How does a small protein grip a surface where acids, bases and greasy side chains lie close together? Every polar group it buries gives up water and needs something in return. That is the problem posed by this site on a bacterial HD/PDEase domain-containing protein.

Target sequence: MLSERFTTALTYATQLHAKQVRKGSGVPYVAHLLGVASIALEYGANEDEAIAALLHDAIEDQGGVATREEIRRRFGDNVTAIVDGCTDADTTPKPPWLQRKEAYIAHIRTASPSVLLVSLADKLYNAQSILKDYRVLGESLWERFHGGKEGTLWYYRALVDAFRKTGTTIIIDELERVVAQIEVLTSK

Starting minibinder, 88 residues: QLSPREQEAQRLAALIRRTHAFYEQLKASGTASPEQIAAARRLLRRLLLKYAMVTGNFNEDYDFEEEDEENVDKTVAEDEAALARLQQ

Folding the sequences together gives this model.
């Protein structure tokens, strides 16, 4: 299933993000990428999807057009298309928070199956991170979110609803289970 | 037997909870100035960003503003002093 292409992608993603500013930042950020790729693989990602999971933030975070061309050169057009589908808008200045989240939710309806899988892996990782951080930070966690507690809970429920409309898969079930757990923990 | 990174995360988590409690106290008092409330919120958001940096929980859903990135290179001790000054 996984070939030397995947090993190359691991090395590239690690190197691309290793030059981030804080001494601990590069290492912790790779943990996010590895976590998303691991979830994608557990839920049936093919090699291109797993590589795209490792690289899903690379274009947005690390160099735009030049990075897109490097990904295409190394990994081909299909990986590049999946990463493009996961890249948030190039809009500058960024729209208001709610507008951005509504646009992302709308995008889910037309996303390719590969983009959906990588996006679900990312959102599942993020939802699990919320649970982990809530256990340590409690209600202080919500100040990390521009939308606060209400906005964040709305957003994750809206994501589940939108993904559910694209089909029925085990990863969608797992995202809903984690979101439901967040809703239970935070209700009292 | 915590690593230096784990020690920093633990200190940050404790400081976050203290800063959040203070911020909530200011809002509930009805007498704190808007400037004082805003300063407590800015410190709290900076600490939350630092906690994400130390623990590696970066993702697009943790919305931080450019202002929140200012002074993230301060030590935990400097941030503790900043909270103490706000509480005066």

All structures and binding outcomes here are predictions, with no experimental measurement behind them. The binder meets the target through its first two helices and the loop that follows them. Each round compares one binder mutation with the parent, the best design up to that point.

Round 1. Is the interaction with the target likely to be reinforced by arginine in place of His20, in the first helix?

Prediction: No, likely undermined. His20 rests against target Glu139, Ser140 and Glu143 and hydrogen bonds to Ser140. Arginine keeps touching the first two but loses the hydrogen bond and the Glu143 contact. It forms no salt bridge with either acid, so its charge seems to offer little in exchange.

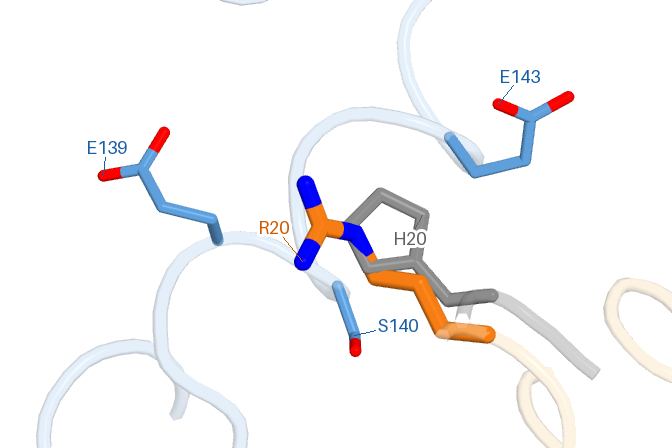
Arginine (orange) in place of binder His20 (gray), with target Glu139, Ser140 and Glu143 in blue. Here and below, any dashes link polar atoms that lie close in one sampled model; a bond that most other predictions lack is treated as absent in the text.

Round 2. Does glutamate in place of Ala82, in the third helix, reduce predicted binding?

Prediction: No, it increases it, and Glu82 is carried forward. Neither residue makes lasting contact with the target. Elsewhere, binder Asp63 gains a hydrogen bond to the backbone of target His146, but the contacts do not explain how this mutation helps.

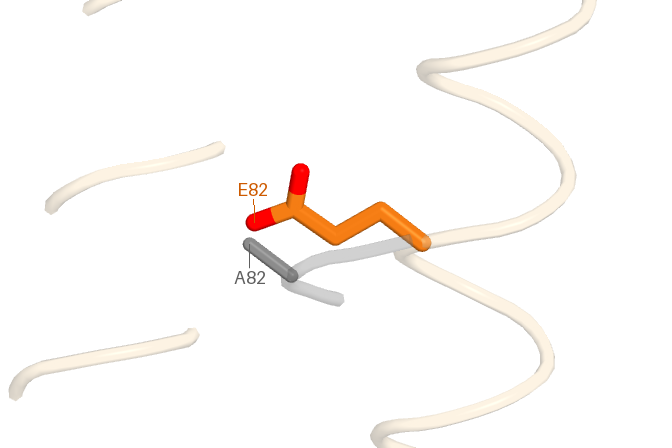
Glutamate in place of binder Ala82, with no target residue near enough to show.

Round 3. True or false: the variant with isoleucine in place of the loop's Glu65 is expected to outperform the parent in binding.

Prediction: False, the two would tie, and the parent stays. Glu65 only grazes target His146, and isoleucine finds no regular partner. With so little contact to begin with, there is probably little to lose.

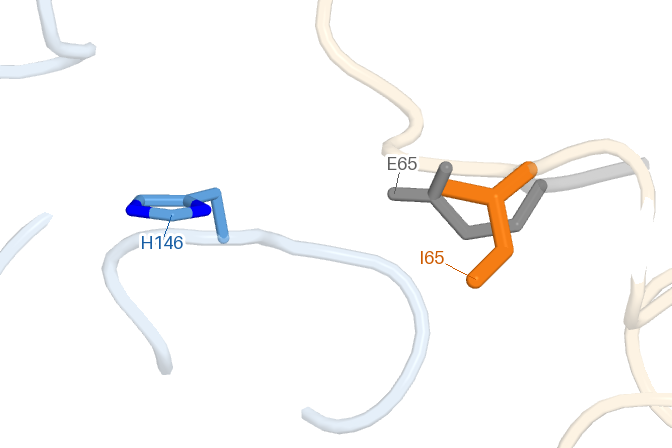
Isoleucine in place of binder Glu65, shown with target His146.

Round 4. Will serine in place of the loop's Asn57 let the modelled binder engage the target more strongly?

Prediction: No, about as strongly, so Asn57 remains. Asparagine hydrogen bonds to target Ser129 and Asp133, while the shorter serine keeps only the bond to Asp133. The tie suggests that the links to Ser129 are dispensable.

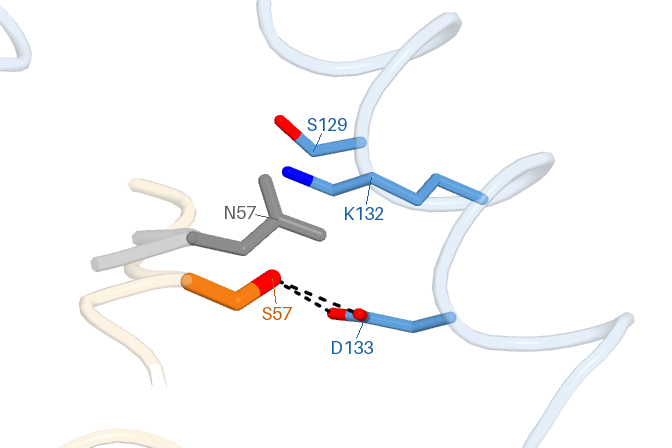
Serine in place of binder Asn57, near target Ser129, Lys132 and Asp133.

Round 5. What's the binding verdict on isoleucine in place of Arg17, in the first helix?

Prediction: Favorable, with stronger computed binding, and Ile17 joins the parent. Arginine's hydrogen bond to the backbone of target Val136 gives way to glancing contacts with Val136, Leu137 and Ser140. Binder Phe58 also gains contacts with target Tyr29 and His32. A nonpolar side chain may suit the valine and leucine better, though such light contact is an incomplete explanation.

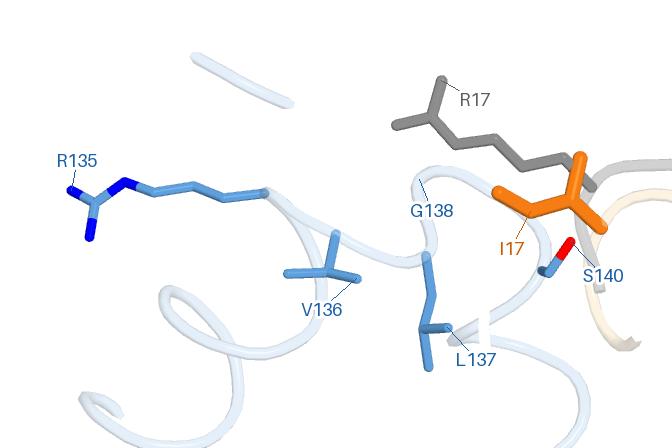
Isoleucine in place of binder Arg17, near target Val136, Leu137 and Ser140.

Round 6. Give a verdict on arginine in place of the loop's Glu69: tighter, looser, or the same predicted binding?

Prediction: The same, and the parent is unchanged. In this parent Glu69 merely brushes target Arg22, and the new arginine settles against nothing on the target. Reversing a charge probably matters little when it is so loosely engaged.

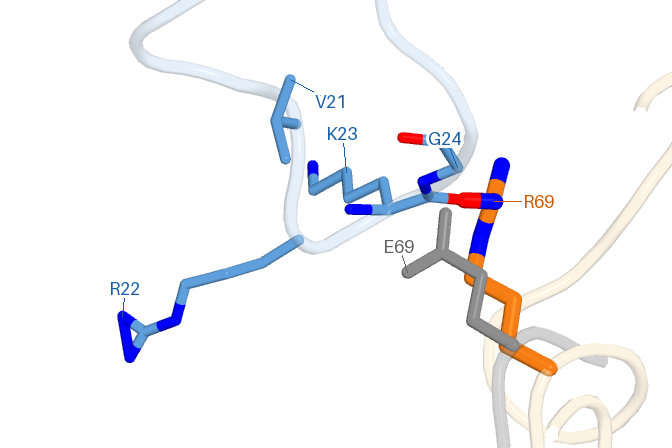
Arginine in place of binder Glu69, shown with target Val21, Arg22, Lys23 and Gly24.

Round 7. Is the interaction likely to be reinforced by isoleucine in place of Ala13, in the first helix?

Prediction: No, likely undermined, so alanine stays. Ala13 scarcely reaches target Val136 and Leu137, whereas isoleucine presses against both. Meanwhile binder His20 trades its contact with target Glu143 for one with Glu139. The added bulk may shift how the helix sits, offsetting the extra hydrophobic contact.

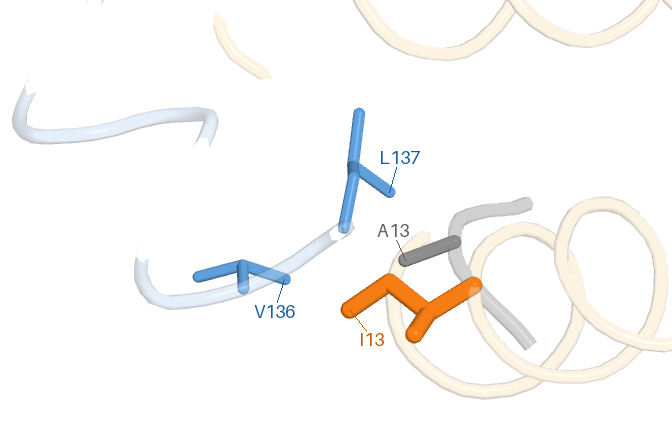
Isoleucine in place of binder Ala13, beside target Val136 and Leu137.

Round 8. Does serine in place of the loop's Glu60 reduce computed binding?

Prediction: No, it increases it, and this variant becomes the parent. Glu60 forms a salt bridge with target Lys123 but lies close to two target acids, Asp57 and Asp122. Serine gives up the bridge, nestles against target His32 and hydrogen bonds to Asp122 and Asn126. Binder Asp61 gains a bond to Asn126 too. The likely benefit is that a small, neutral hydroxyl turns a repelling neighbor into a partner.

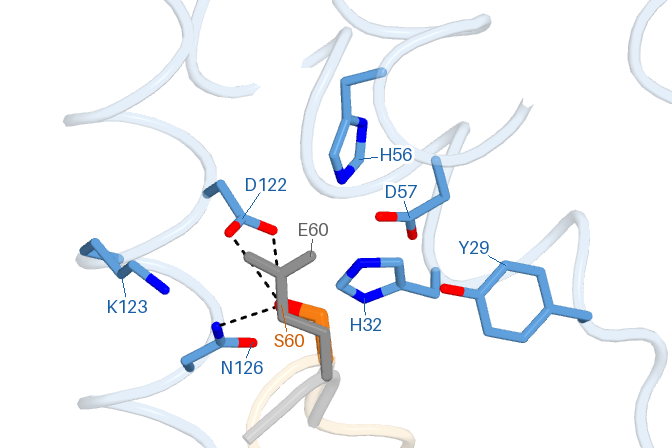
Serine in place of binder Glu60, among target His32, Asp57, Asp122, Lys123 and Asn126.

Round 9. True or false: with lysine in place of His20, the modelled binder would outperform the parent.

Prediction: False, it would underperform, and His20 is retained. Lysine makes a salt bridge with target Glu143 but loses the contact with Glu139 and the hydrogen bond to Ser140. Arginine loses that same bond, which suggests that histidine's fit to Ser140 is worth more than a long, positively charged side chain.

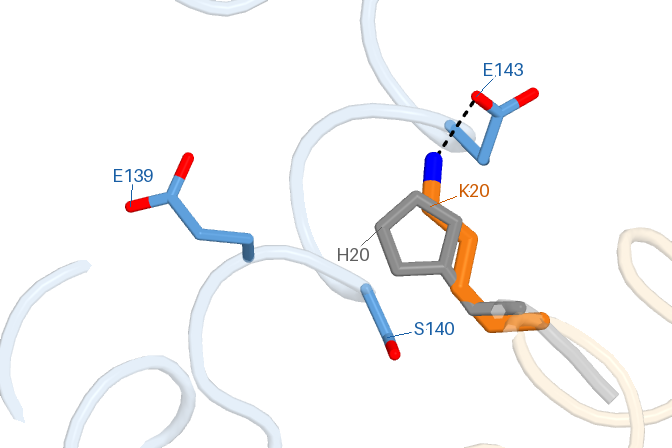
Lysine in place of binder His20, near target Glu139, Ser140 and Glu143.

Round 10. Will glutamate in place of the loop's Asp61 let the binder engage the target more strongly?

Prediction: No, it is expected to engage less strongly, and the parent stands. Asp61 pairs with target Lys101 and Lys123 and hydrogen bonds to Asn126 and Tyr156. Glutamate holds on to Lys123 and Tyr156 but loses the other two. Since the charge is unchanged, the extra methylene probably puts the carboxylate out of position.

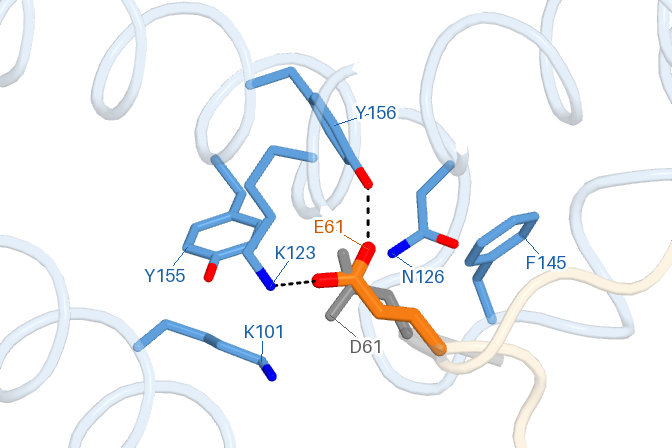
Glutamate in place of binder Asp61, among target Lys101, Lys123, Asn126 and Tyr156.

Round 11. What's the binding verdict on arginine in place of Glu65?

Prediction: Indifferent, with no real computed change, so Glu65 stays. In the current parent it hydrogen bonds to target His146, which arginine only skims. Elsewhere, binder Arg41 gains a salt bridge with target Glu143 while some other bonds lapse. Together with the isoleucine tie, this points to a tolerant position.

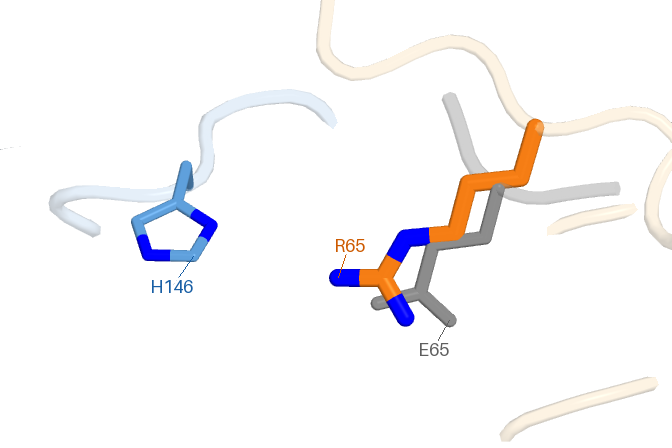
Arginine in place of binder Glu65, shown with target His146.

Round 12. Give a verdict on tyrosine in place of Met53, in the second helix: tighter, looser, or the same modelled binding?

Prediction: The same, and methionine is kept. Met53 lies against target Gly24 and Ser25, while tyrosine leans on Arg22. Both make a main-chain hydrogen bond with target Val27, so one side-chain contact appears to substitute for the other.

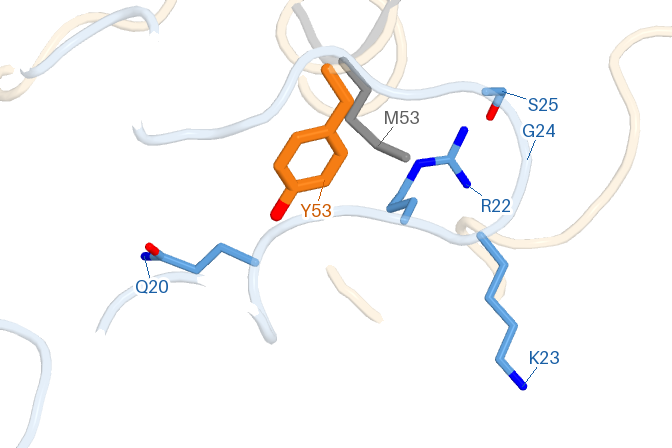
Tyrosine in place of binder Met53, near target Arg22, Gly24 and Ser25.

Round 13. Is the interaction likely to be reinforced by tyrosine in place of Ser60?

Prediction: No, likely undermined, and serine remains. Tyrosine reaches target Tyr29 and Asp57 but forfeits the His32 contact and the hydrogen bonds to Asp122 and Asn126. Binder Asp61 also loses its bond to Asn126. Both side chains carry a hydroxyl, but the ring presumably holds it too far out to serve the same partners.

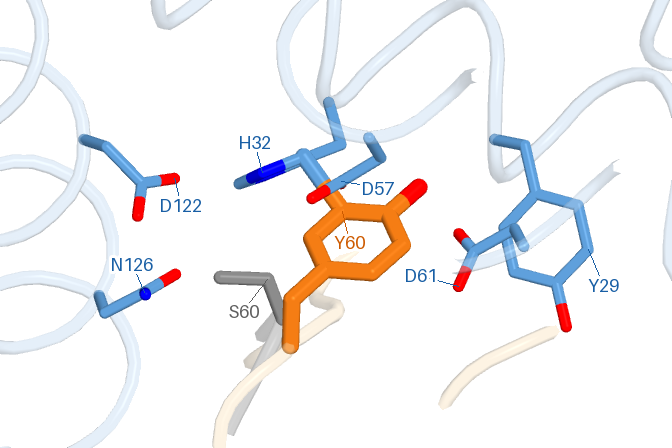
Tyrosine in place of binder Ser60, among target Tyr29, His32, Asp57, Asp122 and Asn126.

Round 14. Does methionine in place of Asp61 reduce predicted binding?

Prediction: Yes, it reduces it, so the parent keeps aspartate. Methionine touches target Phe145 but makes none of the salt bridges or hydrogen bonds of Asp61, and neighboring binder Ser60 loses its bond to target Asp122. Nonpolar contact seems a poor replacement for a well-placed carboxylate between two lysines.

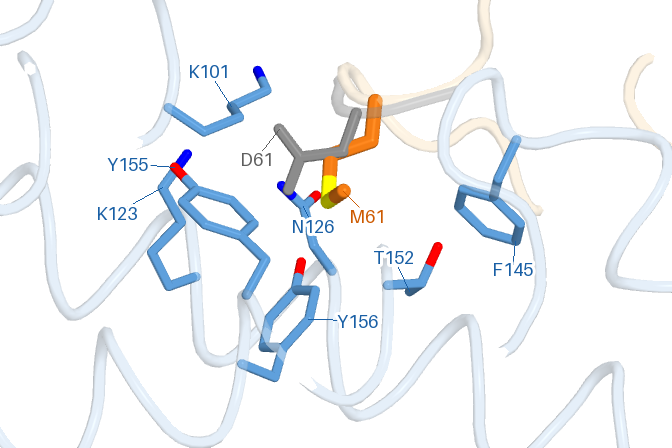
Methionine in place of binder Asp61, among target Lys101, Lys123, Phe145 and Tyr156.

Round 15. True or false: histidine in place of Asn57 is expected to give better binding than the parent.

Prediction: False, the two would tie, and asparagine stays. Histidine drops the links to target Ser129, rests against Lys132 and Asp133, and preserves the hydrogen bond to Asp133. Asparagine, serine and histidine all make that bond, which may be why they fare alike.

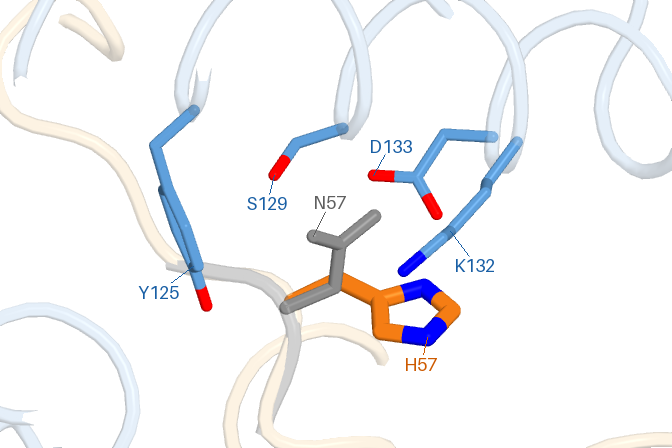
Histidine in place of binder Asn57, near target Tyr125, Ser129, Lys132 and Asp133.

The best design of the series is the parent from round 8, with isoleucine in place of Arg17, serine in place of Glu60 and glutamate in place of Ala82. It is predicted to bind far better than the start, and its interface is modelled with confidence.

Final sequence: QLSPREQEAQRLAALIIRTHAFYEQLKASGTASPEQIAAARRLLRRLLLKYAMVTGNFNSDYDFEEEDEENVDKTVAEDEAELARLQQ

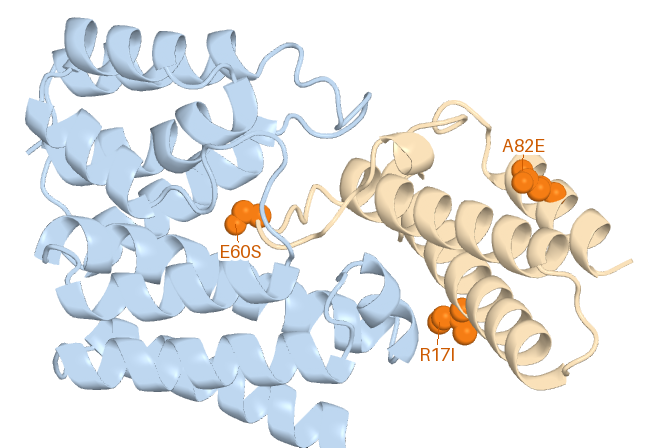
The final complex, with the target pale blue, the binder pale orange, and binder Ile17, Ser60 and Glu82 as orange spheres.

The predictions favor a closely fitted polar loop. Binder position 60 does best with a small, neutral hydrogen bonder facing target Asp122 and Asn126, and position 61 with aspartate between target Lys101 and Lys123. Around them, binder Phe58, Tyr62 and Asp63 meet target Tyr29, Phe145 and Arg100 respectively, while binder Ile16 and Tyr51 cover target Leu137, though no round tests these contacts. In the first helix, the models prefer histidine at 20 for target Ser140, isoleucine at 17 and a small alanine at 13. Glutamate at 82 is favored for no evident reason.

Position 57 accepts several hydrogen bond donors for target Asp133, and positions 53, 65 and 69 tolerate the mutations tried. What the predictions advise against is bulk at 13, long basic side chains at 20, an acid or a large ring at 60, and a longer or nonpolar side chain at 61.